Reshaping a nanobody against a bacterial YCII-related protein

The starting design is a nanobody that sits on loops and neighbouring strands of a bacterial YCII-related domain-containing protein. Every structure and outcome here comes from a structural model, so the effects are plausible but untested.

Target: MYVAIFFQDLPGTAARRQAVVSEHRKYMEARSSQVLAAGATFTDDGKAVKGGSYVISVASMEEARAFVDNDPFTKAGLRAFVTIQPWIKAVFDGQFNIPTDDSPLYASSVA

Starting nanobody: QVQLVESGGGLVQAGGSLRLSCAASGFTISSDMVAWYRQAPGKEREWVAAIDGSGNQTKYADSVKGRFTISRDNAKNTVYLQMNSLKPEDTAVYYCYVWAYSEYWGQGTQVTVSA

Co-folded model of the target and the binder:
């Protein structure tokens, strides 16, 4: 299943983020086969990182939570608030991946 | 013209209470996360509490859990820190931080807790 994750990070943590960024990048690189997308989010002026967002492939919501909890950024205390929700890959990289009829959009088949 | 102004600091006896305010002017904070930080003399600035834009989610440092409550009044463009059961180790300059269009922070308000 896919899961979308949104992070709101504590303000004033740029130095703390920099101190662990290489551990974070190694963590994400080692798991890149399950990461559909990942990126930092910024203030509107683009000058400060305020969080991030991931879309990952996991077997359960518990695995999604573990992915978040084991991230070096989480362990360093950067994440003030985390939202974790099931996600459907409707359109990705310009590819339309949903039915054209009124079929359900969420993963209802195991096939 | 953009300002965050902390107020409500002062001198208080141990076991006492204070309520800090962080008021924004020149911008709106109603959708933004706000955090309180403090810095004691000779120490690094440490995080104290955070509240999301809706006020539905709050988070506290372990050292203040059960004693401090963060809240917001979006109609007044203001965030509050209610500090109860104050201890001498709570003595610090308290700052509010917000991420909105940019990263903003106040000049701080002094809290002094006497034994």
């Amino acid at each position: 299943m896919y899961v979308a994750i949104f992070f709101q990070d504590l303000p004033g943590t740029a130095a703390r983020r920099q101190a662990v960024v290489s551990e974070h990048r190694k963590y994400m690189e080692a798991r890149s086969s399950q990461v559909l997308a990942a990126g930092a989010t910024f203030t509107d002026d683009g000058k400060a990182v305020k969080g991030g967002s991931y879309v990952i492939s996991v077997a359960s919501m518990e695995e999604a939570r573990a992915f978040v909890d084991n991230d070096p950024f989480t362990k360093a205390g950067l994440r003030a608030f985390v939202t974790i929700q099931p996600w459907i890959k409707a359109v990705f990289d310009g590819q339309f991946n949903i039915p054209t009829d009124d079929s359900p959009l969420y993963a209802s088949s195991v096939a | 013209q953009v300002q965050l102004v902390e107020s409500g600091g002062g001198l208080v006896q141990a076991g006492g209470s204070l309520r800090l305010s962080c008021a924004a002017s020149g911008f709106t904070i109603s959708s933004d996360m706000v955090a309180w930080y403090r810095q004691a003399p000779g120490k690094e600035r440490e995080w104290v509490a955070a509240i999301d834009g809706s006020g539905n989610q709050t988070k506290y440092a372990d050292s203040v859990k059960g004693r401090f409550t963060i809240s917001r009044d979006n109609a007044k463009n203001t965030v509050y820190l209610q500090m109860n059961s104050l201890k001498p180790e709570d003595t610090a300059v308290y700052y509010c931080y917000v991420w909105a269009y940019s990263e903003y922070w106040g000049q701080g308000t002094q809290v002094t807790v006497s034994a």

Numbering runs sequentially along each chain, not by an antibody scheme. The binder's CDR1 and CDR2 gather around target F81, while framework residues and the base of CDR3 cradle the target loop of L10, P11 and G12. The tip of CDR3 lies along target D44 and D45. Each round mutates the reference, the best design so far.

What happens with I51F+E103Y, in CDR2 and CDR3? Predicted affinity is far lower, and the model finds no convincing pose. I51 only grazed target F81, while E103 hydrogen-bonded to the backbone of target G12. Losing that bond or adding aromatic bulk could be responsible.

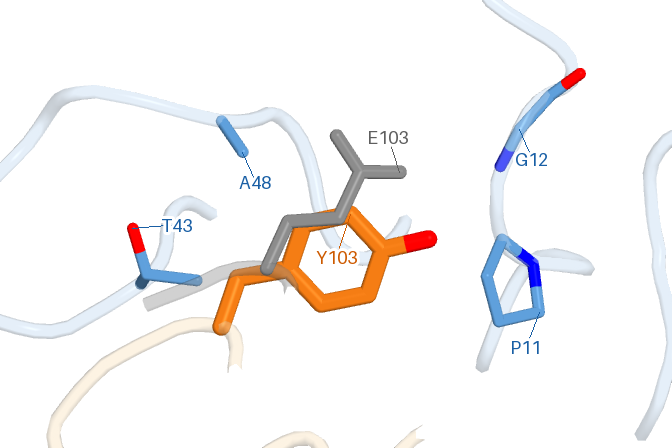
E103Y near target P11, G12, T43 and A48, with the old side chain gray, the new one orange and target residues blue. Here and below, any dashes link polar atoms that lie close in one sampled model; the discussion ignores those that don't recur across predictions.

How does D52A+T58S+S102L fare? It comes out far behind in the prediction, with no reliable placement. D52 rested on target F81, T58 hardly reached it, and S102 hydrogen-bonded to target D45. Leucine cannot make that bond, but its effect is inseparable from the CDR2 changes.

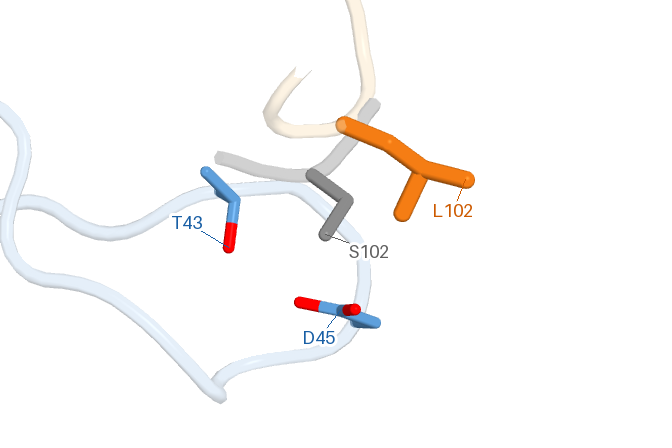
S102L beside target T43 and D45.

What about D52E+A100K+Y101F? Predicted affinity is lower, and the pose is uncertain. The mutations lengthen a side chain touching target F81, put a long cation where alanine skimmed target T43, D44 and K50, and remove the hydroxyl from the tyrosine lying on target D44 and D45. No single cause stands out.

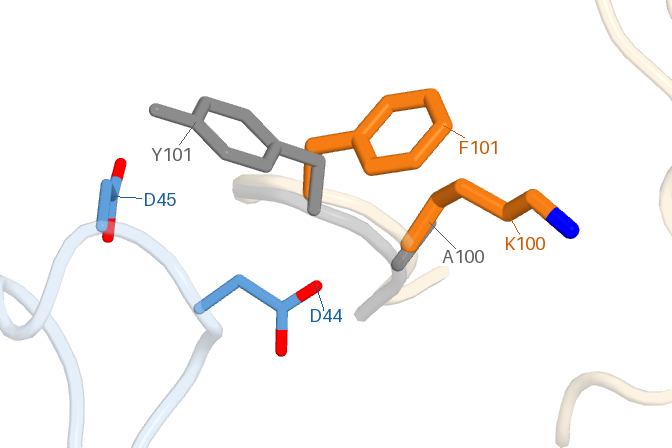
Y101F and A100K beside target D44 and D45.

What does M33K do in CDR1? The variant falls far behind in the prediction and cannot be placed with confidence. Methionine nestled among target L10, P11, A80 and F81. Lysine is similarly long, but burying its charge in this nonpolar patch is probably costly.

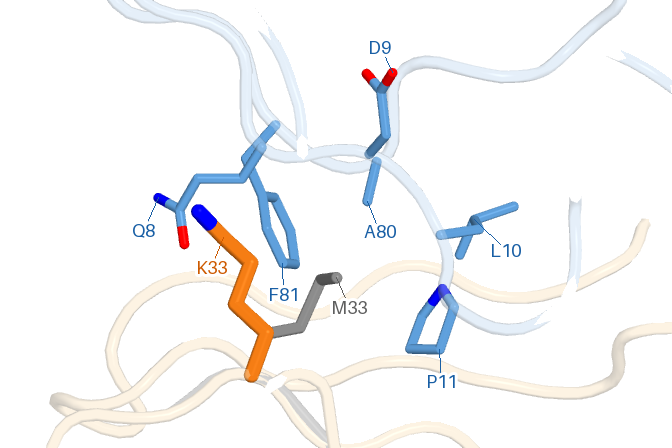
M33K, laid onto the earlier design's pose, among target L10, P11, A80 and F81.

Where does D52R+Y97R land? Predicted affinity is lower, with no dependable pose. D52 lay against target F81, and Y97 against target P11 and G12. These surfaces may accommodate long, charged arginines poorly, though either mutation could account for the loss.

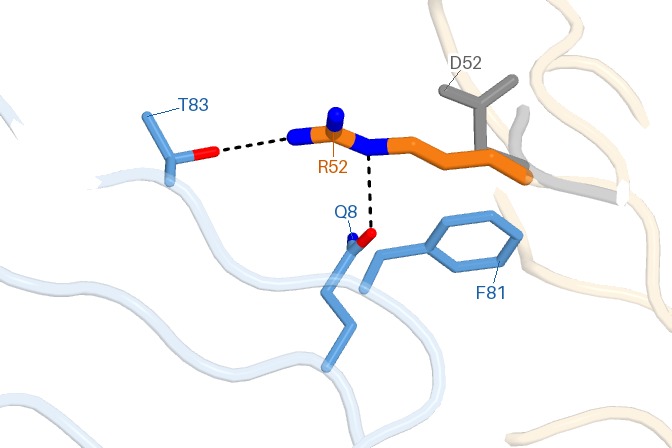
D52R near target Q8, F81 and T83.

What follows from W99N in CDR3? Predicted affinity is far higher, and this becomes the reference. Tryptophan spread across target D9, L10, P11, T43, V49 and K50. Asparagine still touches P11, T43 and K50, and adds a hydrogen bond to the V49 backbone, while its own backbone bonds to K50. Binder D32 also gains a salt bridge with target K50, and binder M33 reaches target D9. The smaller polar side chain seems to let the partners settle into specific bonds.

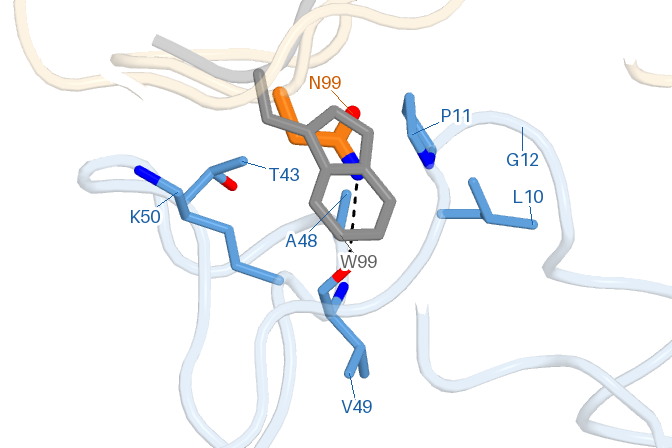
W99N among target P11, T43, V49 and K50.

And Y97I+Y101D, both in CDR3? The pair comes out ahead in the prediction and is carried forward. I97 keeps the contact with target P11 but gives up G12, which binder W105 now covers. D101 retains the backbone hydrogen bonds to target D44 and D45, so these need no aromatic ring. Binder E103 gains target A48, while binder A50 leaves target F81. Slimmer side chains may seat the loop better, but the credit cannot be divided.

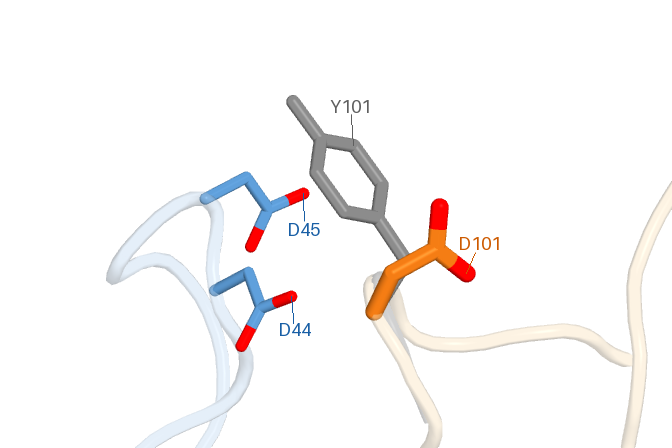
Y101D beside target D44 and D45.

How does K59L+D101H compare? Predicted affinity is far lower. In CDR2, L59 still rests on target A80 and F81 but loses lysine's hydrogen bond to the target R79 backbone. H101 bonds to target D45, yet the backbone pairing disappears, as does the bond from binder N99 to target K50. Weakening both anchors probably outweighs the new contact.

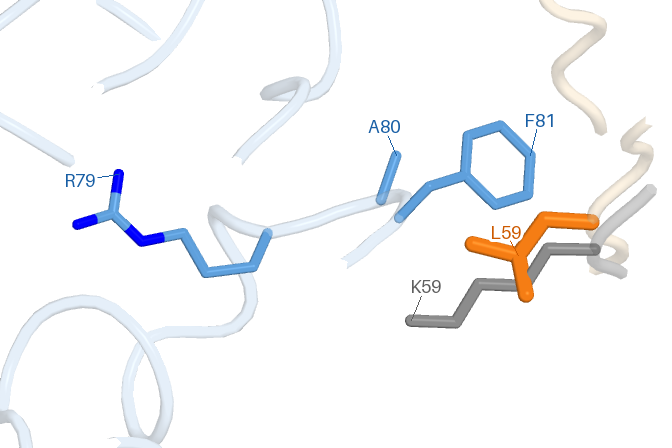
K59L beside target R79, A80 and F81.

What is the effect of S102A alone? Predicted affinity is about the same, and the reference stays. Alanine gives up the hydrogen bond to target D45 and only brushes that residue and target T43, while binder A50 regains target F81. The serine's bond appears dispensable here.

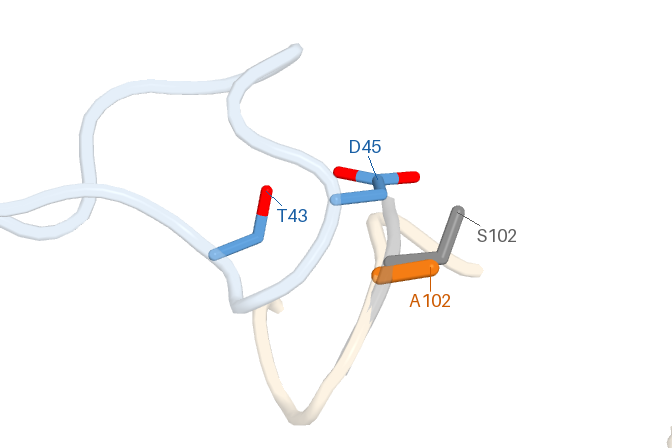
S102A beside target T43 and D45.

How does Q57I+E103Y turn out? It finishes far behind in the prediction. I57 touches target F81 as glutamine did. Y103 trades target A48 for G12, and binder W105 loses its contact there. The tyrosine may displace the tryptophan, though E103Y is never tested alone.

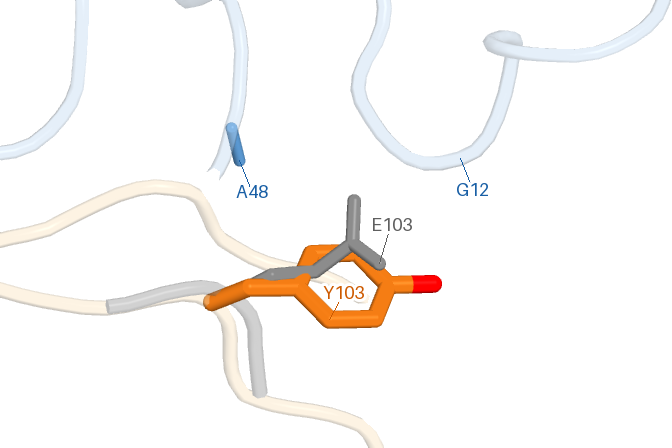
E103Y near target G12 and A48.

What does D101N change? The prediction is essentially level, so the reference keeps aspartate. Asparagine makes the same backbone bonds to target D44 and D45 and rests on D44 as before. Charge at this position seems to matter little, even beside two acids.

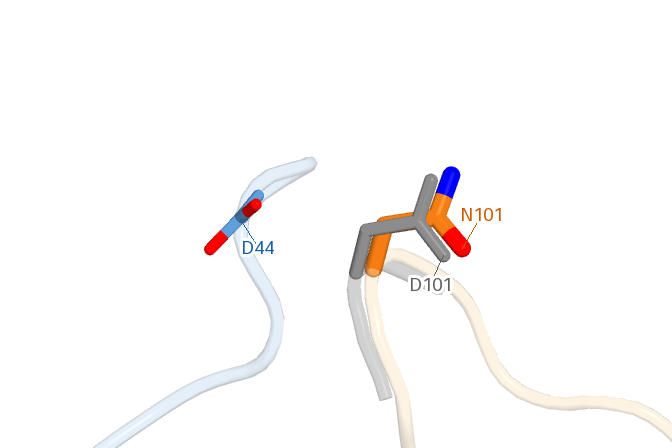
D101N beside target D44.

What comes of D52L+N99S+D101L? Predicted affinity drops a long way. L52 adds target Q8 to its F81 contact, but S99 merely touches target K50, without asparagine's hydrogen bonds. L101 has no lasting contact, and binder S102 lets go of target D45. New bonds from binder K59 and E103 to the backbones of target A80 and A14 apparently cannot offset the loosened CDR3.

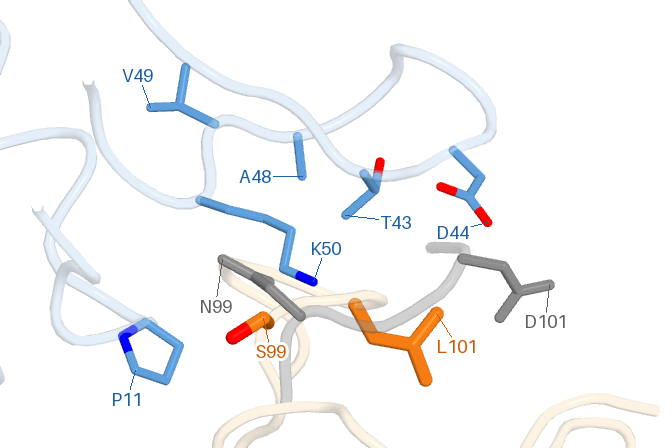
N99S and D101L near target T43, D44, V49 and K50.

How does the model judge I97Y+A100G+S102A? It comes out far behind in the prediction. Y97 touches target P11 as isoleucine did, but binder W105 leaves target G12. G100, like alanine, barely meets the target, and A102 drops the bond to target D45. Since S102A alone was neutral, tyrosine's bulk or glycine's flexibility is the likelier cause.

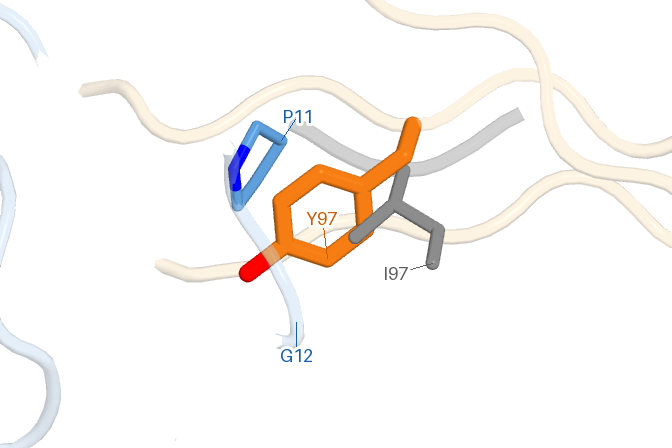
I97Y beside target P11 and G12.

What about I97P+D101T+S102R? Predicted affinity is lower. P97 shifts from target P11 to G12, T101 loses the backbone pairing and only skims target D45 and K47, and R102 finds no stable partner despite the nearby acids. The bond from binder N99 to target K50 also goes. Proline and branched threonine both restrict the backbone and may distort CDR3.

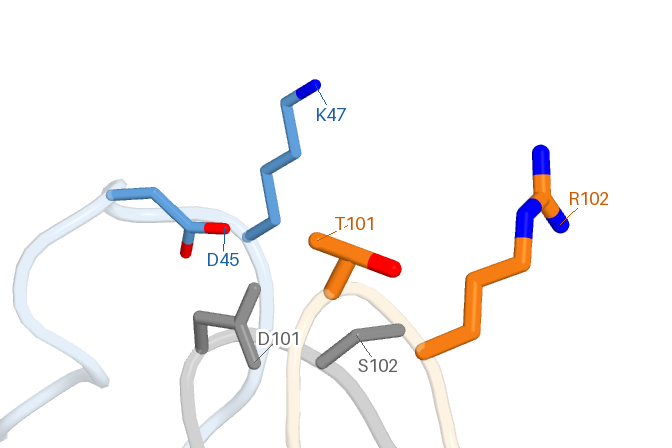
D101T and S102R near target D45 and K47, with the old binder laid onto the new pose.

Where does M33L+D52N+D101N stand? It comes out ahead in the prediction and becomes the reference. L33 keeps target P11 and F81, exchanging L10 and A80 for Q8. N52 stays on target F81, and N101 preserves the backbone pairing. D101N alone was neutral, so the gain probably comes from leucine's fit, the removal of a charge beside F81, or both.

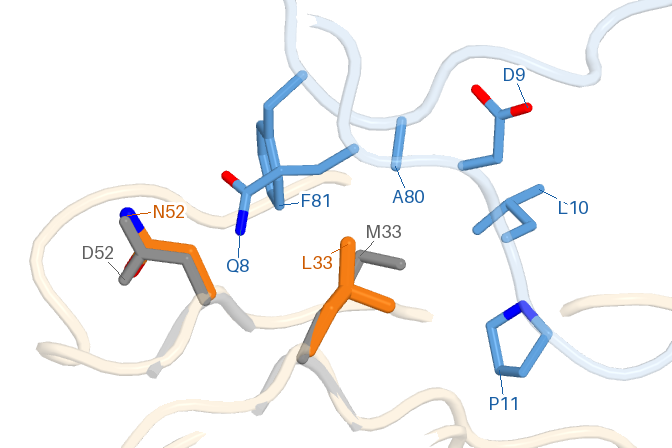
M33L and D52N near target Q8, P11 and F81.

What happens with K59F+I97W+A100E? Predicted affinity is far lower, and no trustworthy pose emerges. Phenylalanine cannot make lysine's bond to the target R79 backbone, tryptophan may crowd target P11 and G12, and glutamate brings a charge near target D44. Any of these could contribute.

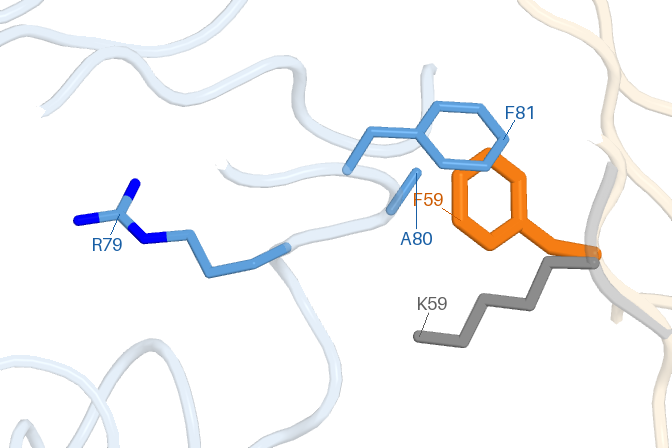
K59F, laid onto the earlier design's pose, beside target R79, A80 and F81.

The best design overall carries M33L+D52N+Y97I+W99N+Y101N. Its predicted affinity is far higher than the starting design's, and its interface is modelled with confidence.

Final nanobody: QVQLVESGGGLVQAGGSLRLSCAASGFTISSDLVAWYRQAPGKEREWVAAINGSGNQTKYADSVKGRFTISRDNAKNTVYLQMNSLKPEDTAVYYCIVNANSEYWGQGTQVTVSA

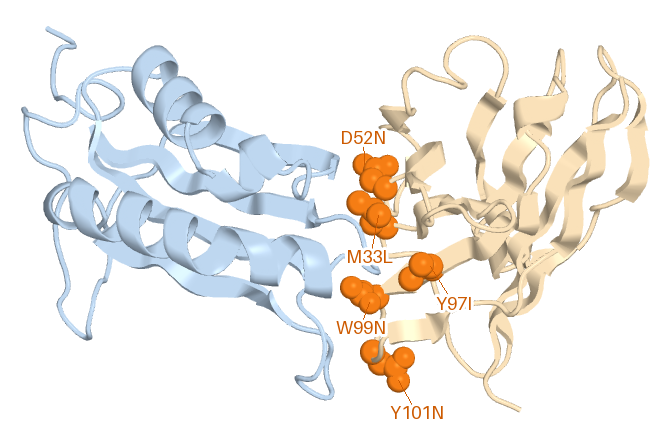
The final complex, with the target pale blue, the binder pale orange and side chains that differ from the start as orange spheres.

What does this target want from a binder? Around target P11 and F81, the predictions favor moderately sized, uncharged side chains: leucine at binder position 33, isoleucine at 97 and asparagine at 52, although each arrived with other mutations. The binder's framework completes the cradle, with Y37 and R45 bonding to the backbones of target P11 and G12, W47 on target L10 and W105 on target G12.

Elsewhere the predictions favor hydrogen bonds, often to the target's backbone. Asparagine at binder position 99 has the clearest support, engaging target V49 and K50 while binder D32 forms a salt bridge with K50. Position 101 takes asparagine or aspartate, pairing backbones with target D44 and D45, and lysine at 59 holds target R79. Position 102 accepts serine or alanine.

The predictions argue against lysine at binder position 33 and a return to tryptophan at 99. With less certainty, since these changes came in combinations, they also disfavor replacing K59 or A100, bulky residues at 97, 102 or 103, and anything that breaks the backbone pairing at 101.